A nanobody against a SnoaL-like protein from Paraburkholderia

The target, a SnoaL-like domain-containing protein: MNDRQMREVLDAHWRASSAGNLDAEHDIYADGVVCEYPQSGERIVGRSNLQALRGYHPDKPSGFGVRRIQGSGNLWVTEYTIDYKTQTALVVSIMEFADGKVVRETQYFSEPFDAPQWRMQWVEARR

The starting nanobody: QVQLQESGGGSVQAGGSLKLSCAASGRTSGIRAMGWFRQAPGQDREFVATIVSERDTKYADSVKGRFTISRDNAKNTGYLQMNSLKPEDTAVYYCAARERFLFGGGSSFDYWGQGTQVTVSS

Here is the predicted structure of the unmutated complex.
């Protein structure tokens, strides 16, 4: 699979996520995928477990905003936002492919914070 | 520990305005988000608004365009400006705060105030 075809697969994946289509969203994963959350030290092993976890979520996401998808070959990184009822998450997903399926995904989650005053002289506001 | 104290509740006629305040005291440096919830008699507590930062505010559909949440980090105080009030807004309003981001979202807040009554008469 070339990089153009991989980008089309990833675009379809994030569209499925935004639509709340759990079956289509999880089509990208190998059966034995490992998803890691380094911030909590958690690992989710297996596509079935990952899909069940995401379907059981107490507040369903109302939207995904893809900022950009970059990568080549078997390593791809997506920067995106997830809108929840009470908060917004800023997320990075690192996906490692084998045989056209994701075999490892690493997710980092963060939240917005106010810009601190101490560095204002070196920064500009995002338009 | 963090303590939250609401103020600014009261009675107004429909179409009126109120501004609620929530003063936080104790170990406030760890507060990541503040929010407002409300509970009318015989109903479940419902989400009203949250603020994580100036760029991340959320509102219940029933209050969008009428209510504005804000916070003053220097004073450790959150605010809820309530305009165009309706009888349906009558409830006890609770301030809430949380220290950490909860992956996956939800309304899990660590600290709660005692509530302040808002009554909107027709």

The site combines target strand residues Y37, D83, T88, A89, F109 and S110, helix residue L53, and loops including Y56–D59, Y84–Q87 and E111–D114. The nanobody starts with CDR2 against D83, K85–T88 and E111–D114, CDR3 reaching across Y37, H57, D59 and F109, and CDR1 touching E111.

Nothing here is measured: the structures are predictions, and every outcome is inferred from them. Numbering is sequential along each chain, without an antibody scheme. Swaps are always in the binder, and each candidate is built from the running best and compared with it.

1. G105N + S108D changes CDR3, where G105 grazes target H57, D59, Y84 and Q87 and S108 has no lasting partner. The candidate ranks better and becomes the running best. N105 only brushes target P58, and D108 remains unengaged. Binder F101 gains target S110, while binder G104 loses its hydrogen bond to target H57. These contacts do not clearly explain the gain.

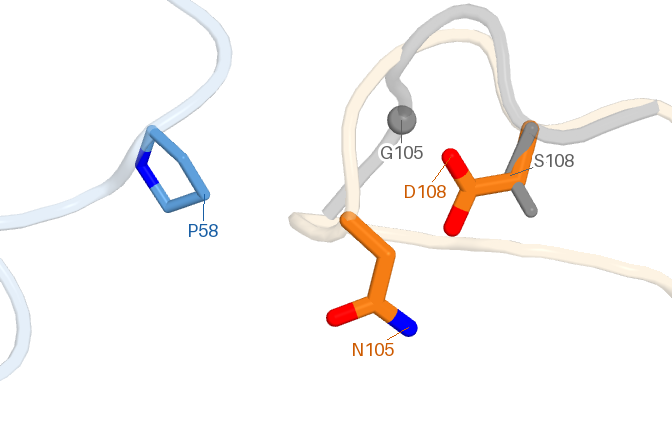
G105N + S108D near target P58, with the old binder overlaid on the new pose, old side chains gray, new ones orange and target residues blue. These views use one predicted model apiece and draw its polar contacts as dashes; a bond that most other predictions lack is treated as absent in the text.

2. T50H + S53W + R98A replaces two CDR2 residues, T50 hydrogen-bonded to the backbone of target T86 and S53 against target P112–D114, plus CDR3's R98, salt-bridged to target E111. Predicted affinity falls sharply, and the candidate is dropped. The model cannot place it reliably. Larger rings may crowd both loops, and alanine cannot pair with a charge.

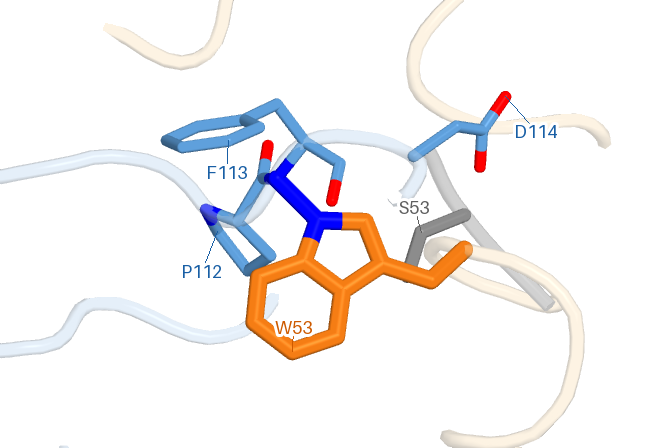
S53W beside target P112, F113 and D114.

3. R32Y + F101L + L102P + F103H alters CDR1's salt bridge to target E111 and three CDR3 residues. F101 lies against target Q87, A89 and F109–E111, L102 is free, and F103 touches target F109. The result ranks far worse, with no trustworthy pose, and is discarded. Lost charge, reduced hydrophobic surface or a proline-constrained backbone could each contribute.

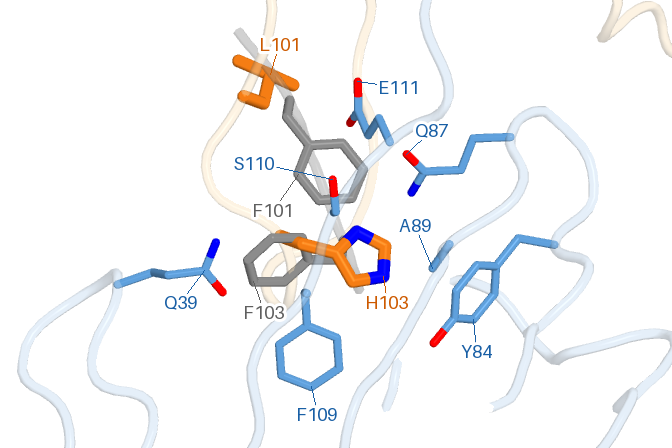
F101L + F103H near target Q87, A89, F109 and E111.

4. E54R + T57I + D108T reverses the charge of E54, whose backbone hydrogen-bonds to target D114 despite their like charges. The other two residues make no steady contact. Predicted binding is essentially unchanged, so the running best stays. R54 keeps the backbone bond without adding a salt bridge, and I57 and T108 find no partner. The contact at 54 appears to depend little on its side chain.

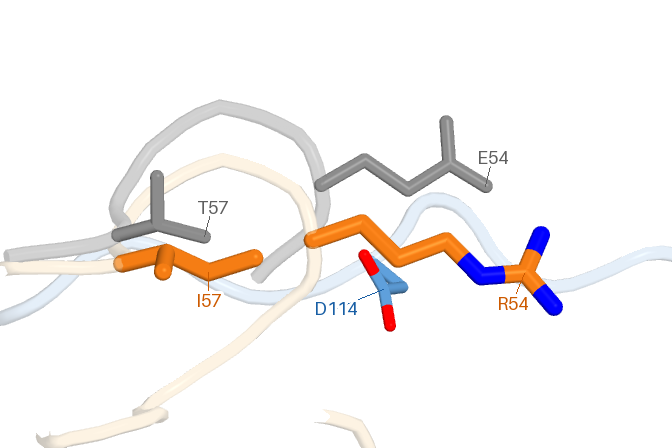
E54R + T57I with target D114.

5. S53R + R98F + L102E + F103L changes the unengaged L102 and the residues meeting target P112–D114 (S53), E111 (R98) and F109 (F103). By the model, this candidate is much less likely to bind, and it is set aside. Its placement is uncertain. Phenylalanine cannot replace the salt bridge, and arginine may be too long for 53.

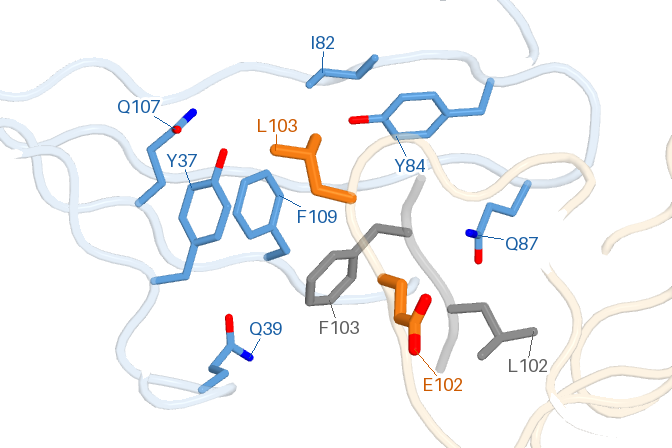
F103L + L102E near target Y37, Y84, Q87 and F109.

6. R32M + V52Y changes two neighbors of target E111: R32 pairs with its charge, and CDR2's V52 rests against it. The pair is predicted to weaken binding greatly and is not kept. No dependable complex emerges. Methionine removes the positive charge, while tyrosine may overfill the valine's space.

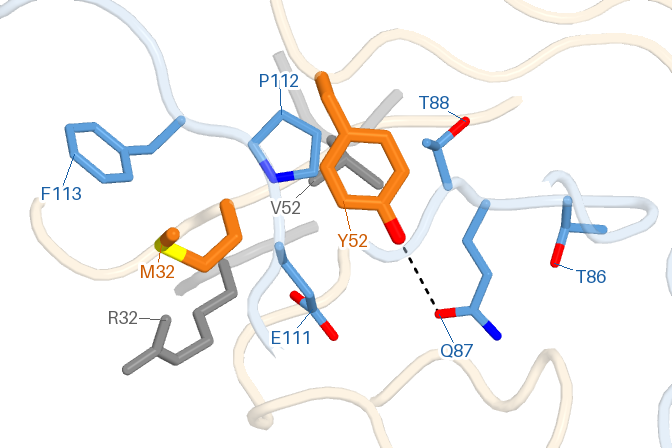
V52Y + R32M near target Q87, E111 and P112.

7. K58P + F101L + L102V + G104S includes CDR2's K58, which salt-bridges target D83, hydrogen-bonds to T88 and lies along K85–Q87. Binder F101 touches target Q87, A89 and F109–E111, L102 is free, and G104 skims target H57 and P58. The candidate ranks far worse and is dropped, its pose unresolved. Proline has neither lysine's reach nor its charge, a plausible cause among several.

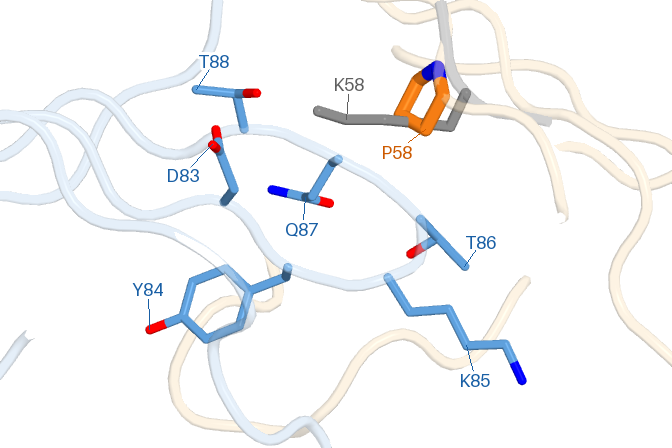
K58P beside target D83–T88.

8. T50F + S53A + R98L + G106S replaces the partners of target T86 (T50), P112–D114 (S53) and E111 (R98), along with G106, which grazes target D59 and T86. Predicted affinity drops steeply, leaving the running best in place. The model finds no convincing arrangement. Three polar side chains become nonpolar, probably a poor match for these polar loops.

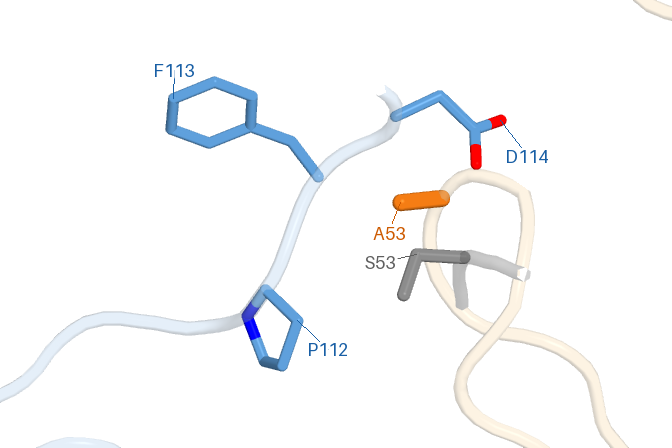
S53A overlaid on the earlier pose, beside target P112–D114.

9. T50Q + K58N + F103Q changes both CDR2 residues that contact target T86, including the lysine paired with target D83, and the ring touching target F109. This ranks much worse and is discarded, with no reliable pose. Polarity alone seems insufficient: these amides differ from the originals in reach, charge or hydrophobic surface.

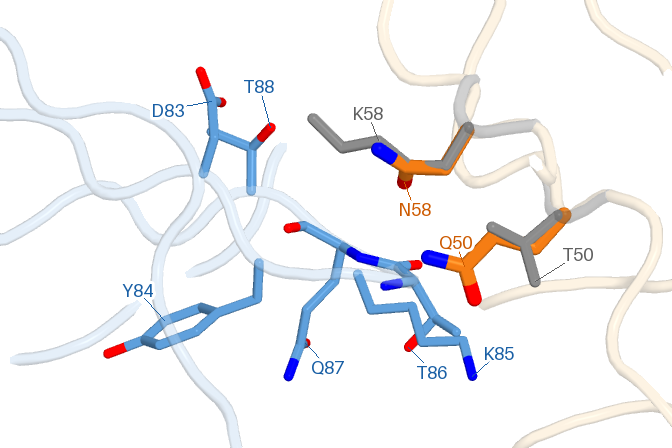
K58N + T50Q overlaid on the earlier pose, beside target D83–T88.

10. V52L + S53T + L102E + F103V alters the free L102 and the contacts with target E111 (V52), P112–D114 (S53) and F109 (F103). The modelled interaction gets stronger, and all four swaps enter the running best. L52 adds target Q87, T53 keeps serine's partners, and V103 touches target Y84 as well as F109. The backbones of binder E102 and G104 hydrogen-bond to target Q87, and G104 also bonds to target D59, although binder D56 and F101 lose some contacts. Slightly fuller CDR2 side chains and a better-seated CDR3 may both help.

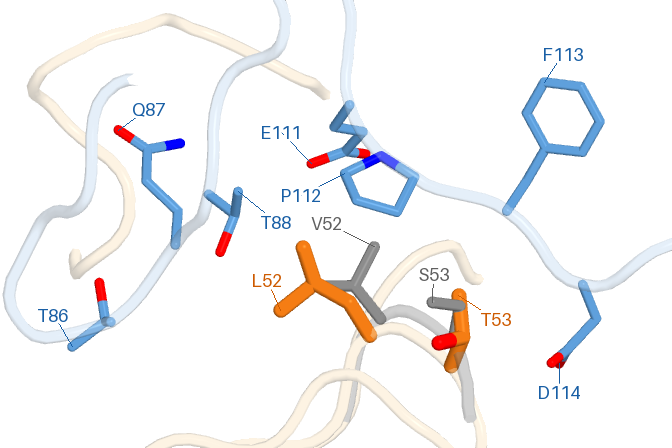
S53T + V52L near target Q87 and E111–D114.

11. T53K + D56N + K58Y + N105S changes T53 against target P112–D114, D56 hydrogen-bonded to target T88, K58 paired with target D83, and N105 against target P58. It ranks far worse and is not carried forward. The binder has no credible placement. Losing the D83 salt bridge is again a suspect, as is a long side chain at 53.

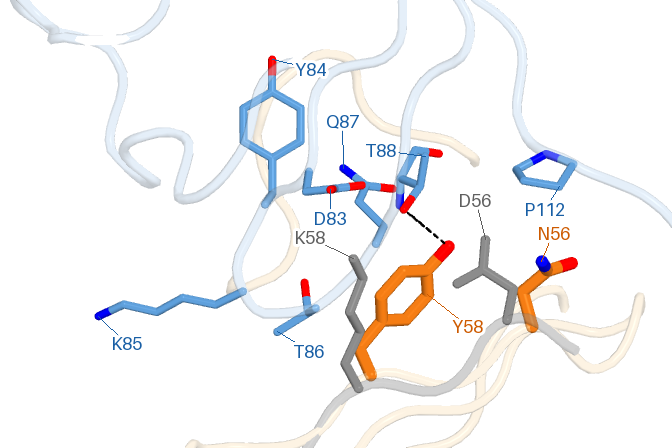
K58Y + D56N beside target D83–T88 and P112.

12. R98N + F101W shortens the arginine paired with target E111 and enlarges the ring against target F109–E111. Predicted binding weakens greatly, so neither swap stays. N98 loses steady contact, and W101 trades target F109 for A89. Binder L52 leaves target E111, and binder R71 and N73 lose bonds to target D114. Small CDR2 gains at target T88 and P112 apparently cannot offset these losses.

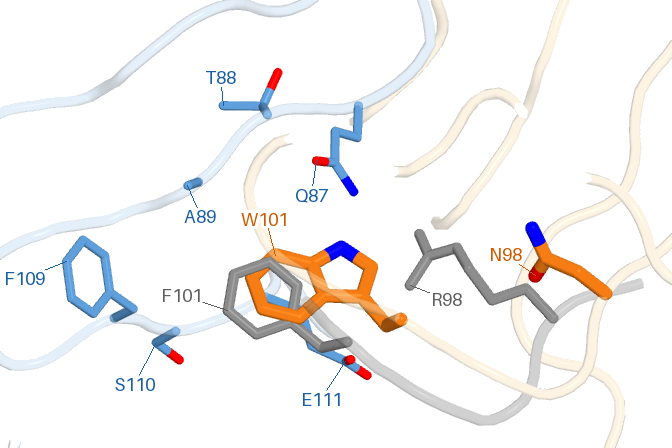
F101W + R98N near target A89 and F109–E111.

13. L52F + G104Y + N105S replaces L52, against target Q87 and E111; G104, backbone-bonded to target D59 and Q87; and N105, against target P58. The candidate ranks far worse and is dropped. The model settles on no pose it trusts. Either new ring could demand more room than the site offers.

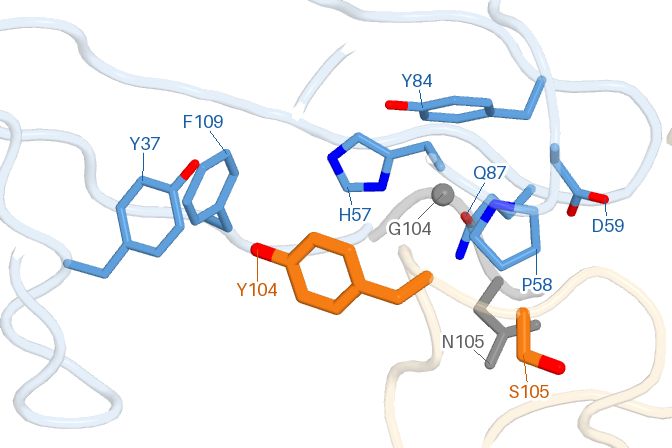
G104Y + N105S overlaid on the earlier pose, near target H57–D59 and Q87.

14. E54L + F101Y + V103L + G104S changes residues meeting target D114 (E54), F109–E111 (F101), Y84 and F109 (V103), and D59 and Q87 (G104). Predicted affinity falls, and the running best stands. L54 retains the backbone bond, but Y101 and L103 both leave target F109, with L103 moving to target S40. S104 bonds to target H57 instead, and binder E102 loses target Q87. CDR3 seems to slip off the aromatic patch.

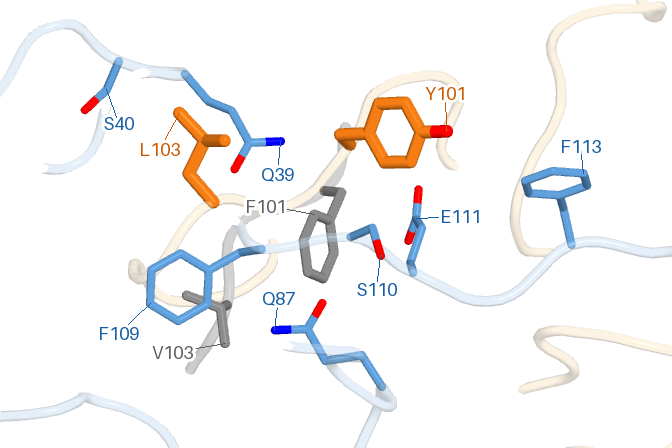
F101Y + V103L near target S40 and F109–E111.

15. L52R + V103F + G104F + N105G alters the partners of target Q87 and E111 (L52), Y84 and F109 (V103), D59 and Q87 (G104), and P58 (N105). The model rates it much less likely to bind, and it is discarded without a reliable pose. Positions 52 and 104 again receive large side chains, so crowding is possible, though no swap is isolated.

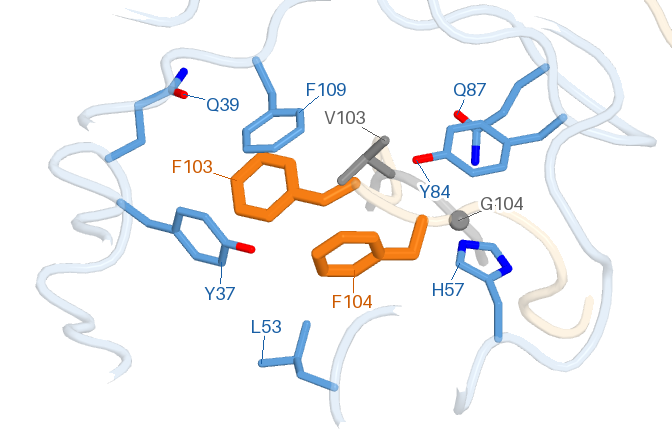
G104F + V103F near target Y37, H57, Y84 and F109.

16. S29D + V103F + G104P changes the unengaged S29 in CDR1, V103 against target Y84 and F109, and G104 with its backbone bonds to target D59 and Q87. Predicted affinity rises greatly, making this the running best. F103 meets target A89, F109 and E111. P104 nestles against target Y37, L53 and F109, and its backbone hydrogen-bonds to target Y84. D29 touches nothing steadily. Binder D56 gains contacts with target T88 and P112, while binder R71 and N73 release target D114. Proline probably stiffens the loop and fits a hydrophobic patch, though the three swaps share the result.

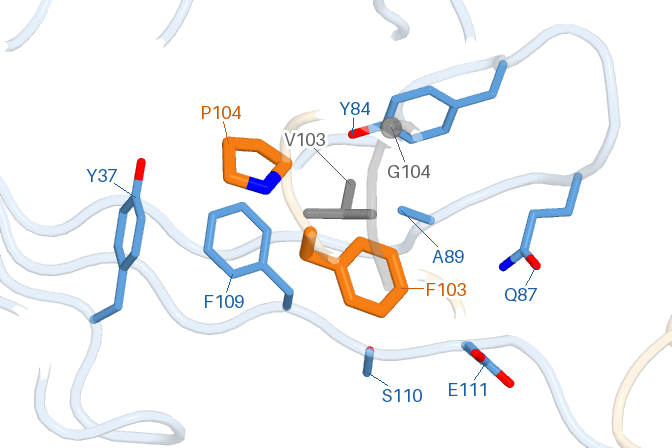
V103F + G104P near target Y37, Y84, A89 and F109.

17. R32E + T50R + D56S + S107D changes R32, paired with target E111; T50, bonded to target T86; D56, doubly hydrogen-bonded to target T88; and S107, grazing target D59. It ranks far worse and is not kept. No pose is dependable. New acids near target E111 and D59 may be repelled, and the CDR2 swaps may break hydrogen bonds.

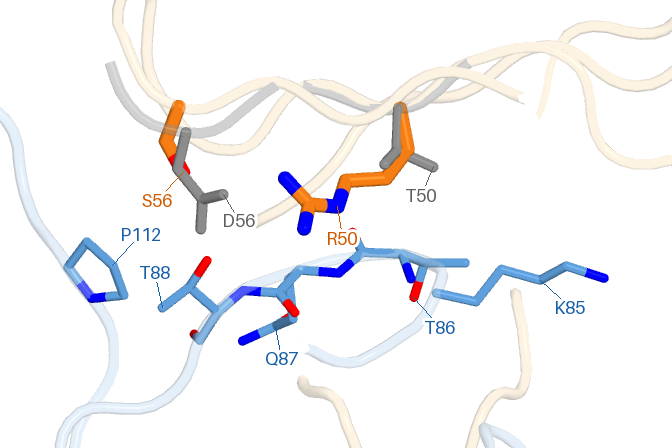
D56S + T50R overlaid on the earlier pose, beside target K85–T88 and P112.

18. N105H + S107A replaces N105, now hydrogen-bonded to the backbones of target L53, Y56 and D59, and S107, which brushes target D59. The modelled interaction gets much weaker, and the pair is dropped. H105 keeps the L53 and Y56 bonds and presses against target L53 and H57, but loses the D59 backbone bond. A107 has no steady partner. Poorer anchoring at D59 may be responsible.

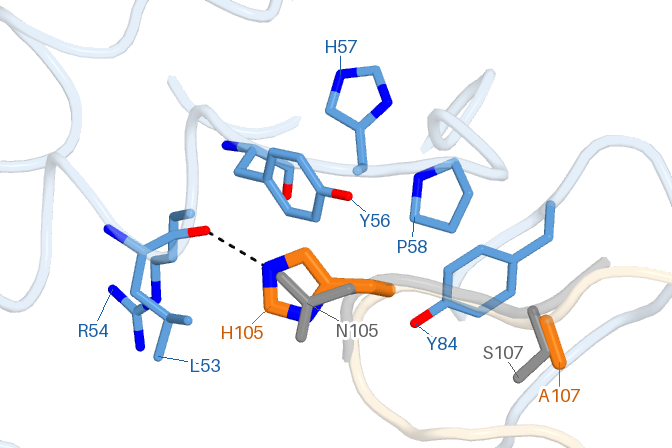
N105H + S107A near target L53 and Y56–P58.

The overall best is candidate 16, which has a confidently predicted interface and ranks far better than the start. It carries S29D + V52L + S53T + L102E + G104P + G105N + S108D, with position 103 back at phenylalanine.

Its sequence: QVQLQESGGGSVQAGGSLKLSCAASGRTDGIRAMGWFRQAPGQDREFVATILTERDTKYADSVKGRFTISRDNAKNTGYLQMNSLKPEDTAVYYCAARERFEFPNGSDFDYWGQGTQVTVSS

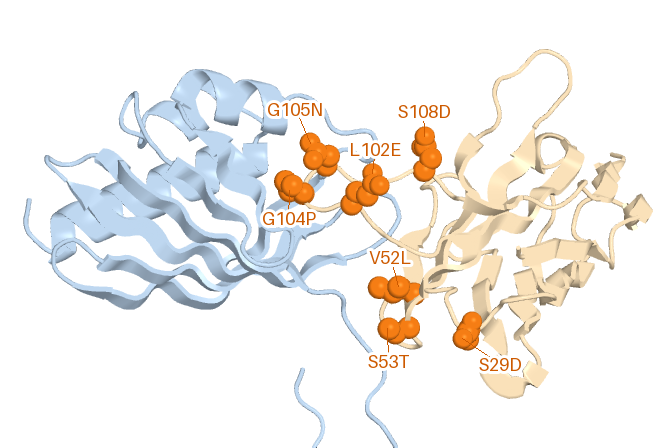
The final complex, with the target pale blue, the binder pale orange and side chains changed from the start as orange spheres.

The predictions favor a polar grip on target D83–T88. Binder T50 supplies a small hydroxyl for target T86, D56 accepts hydrogen bonds from target T88, and K58 reaches target D83 with a positive charge. Framework F47 supports them against target K85 and T86. Arginine is favored at binder 32, paired with target E111, and at 98, which finally hydrogen-bonds to target T86 and Q87. Beside target P112–D114, modest side chains such as binder L52 and T53 suit, while 54 contributes mainly backbone.

In CDR3, the predictions favor F101 against target D59, Y84 and Q87, then F103 and compact P104 around target F109. N105 follows, bonding to the target backbone at L53, Y56 and D59.

They argue against bulky or long charged residues at binder 50, 52 and 53, aromatics at 104, and replacing R32, K58, R98 or F101. Because the swaps always come in groups, these preferences are inferences from recurring patterns.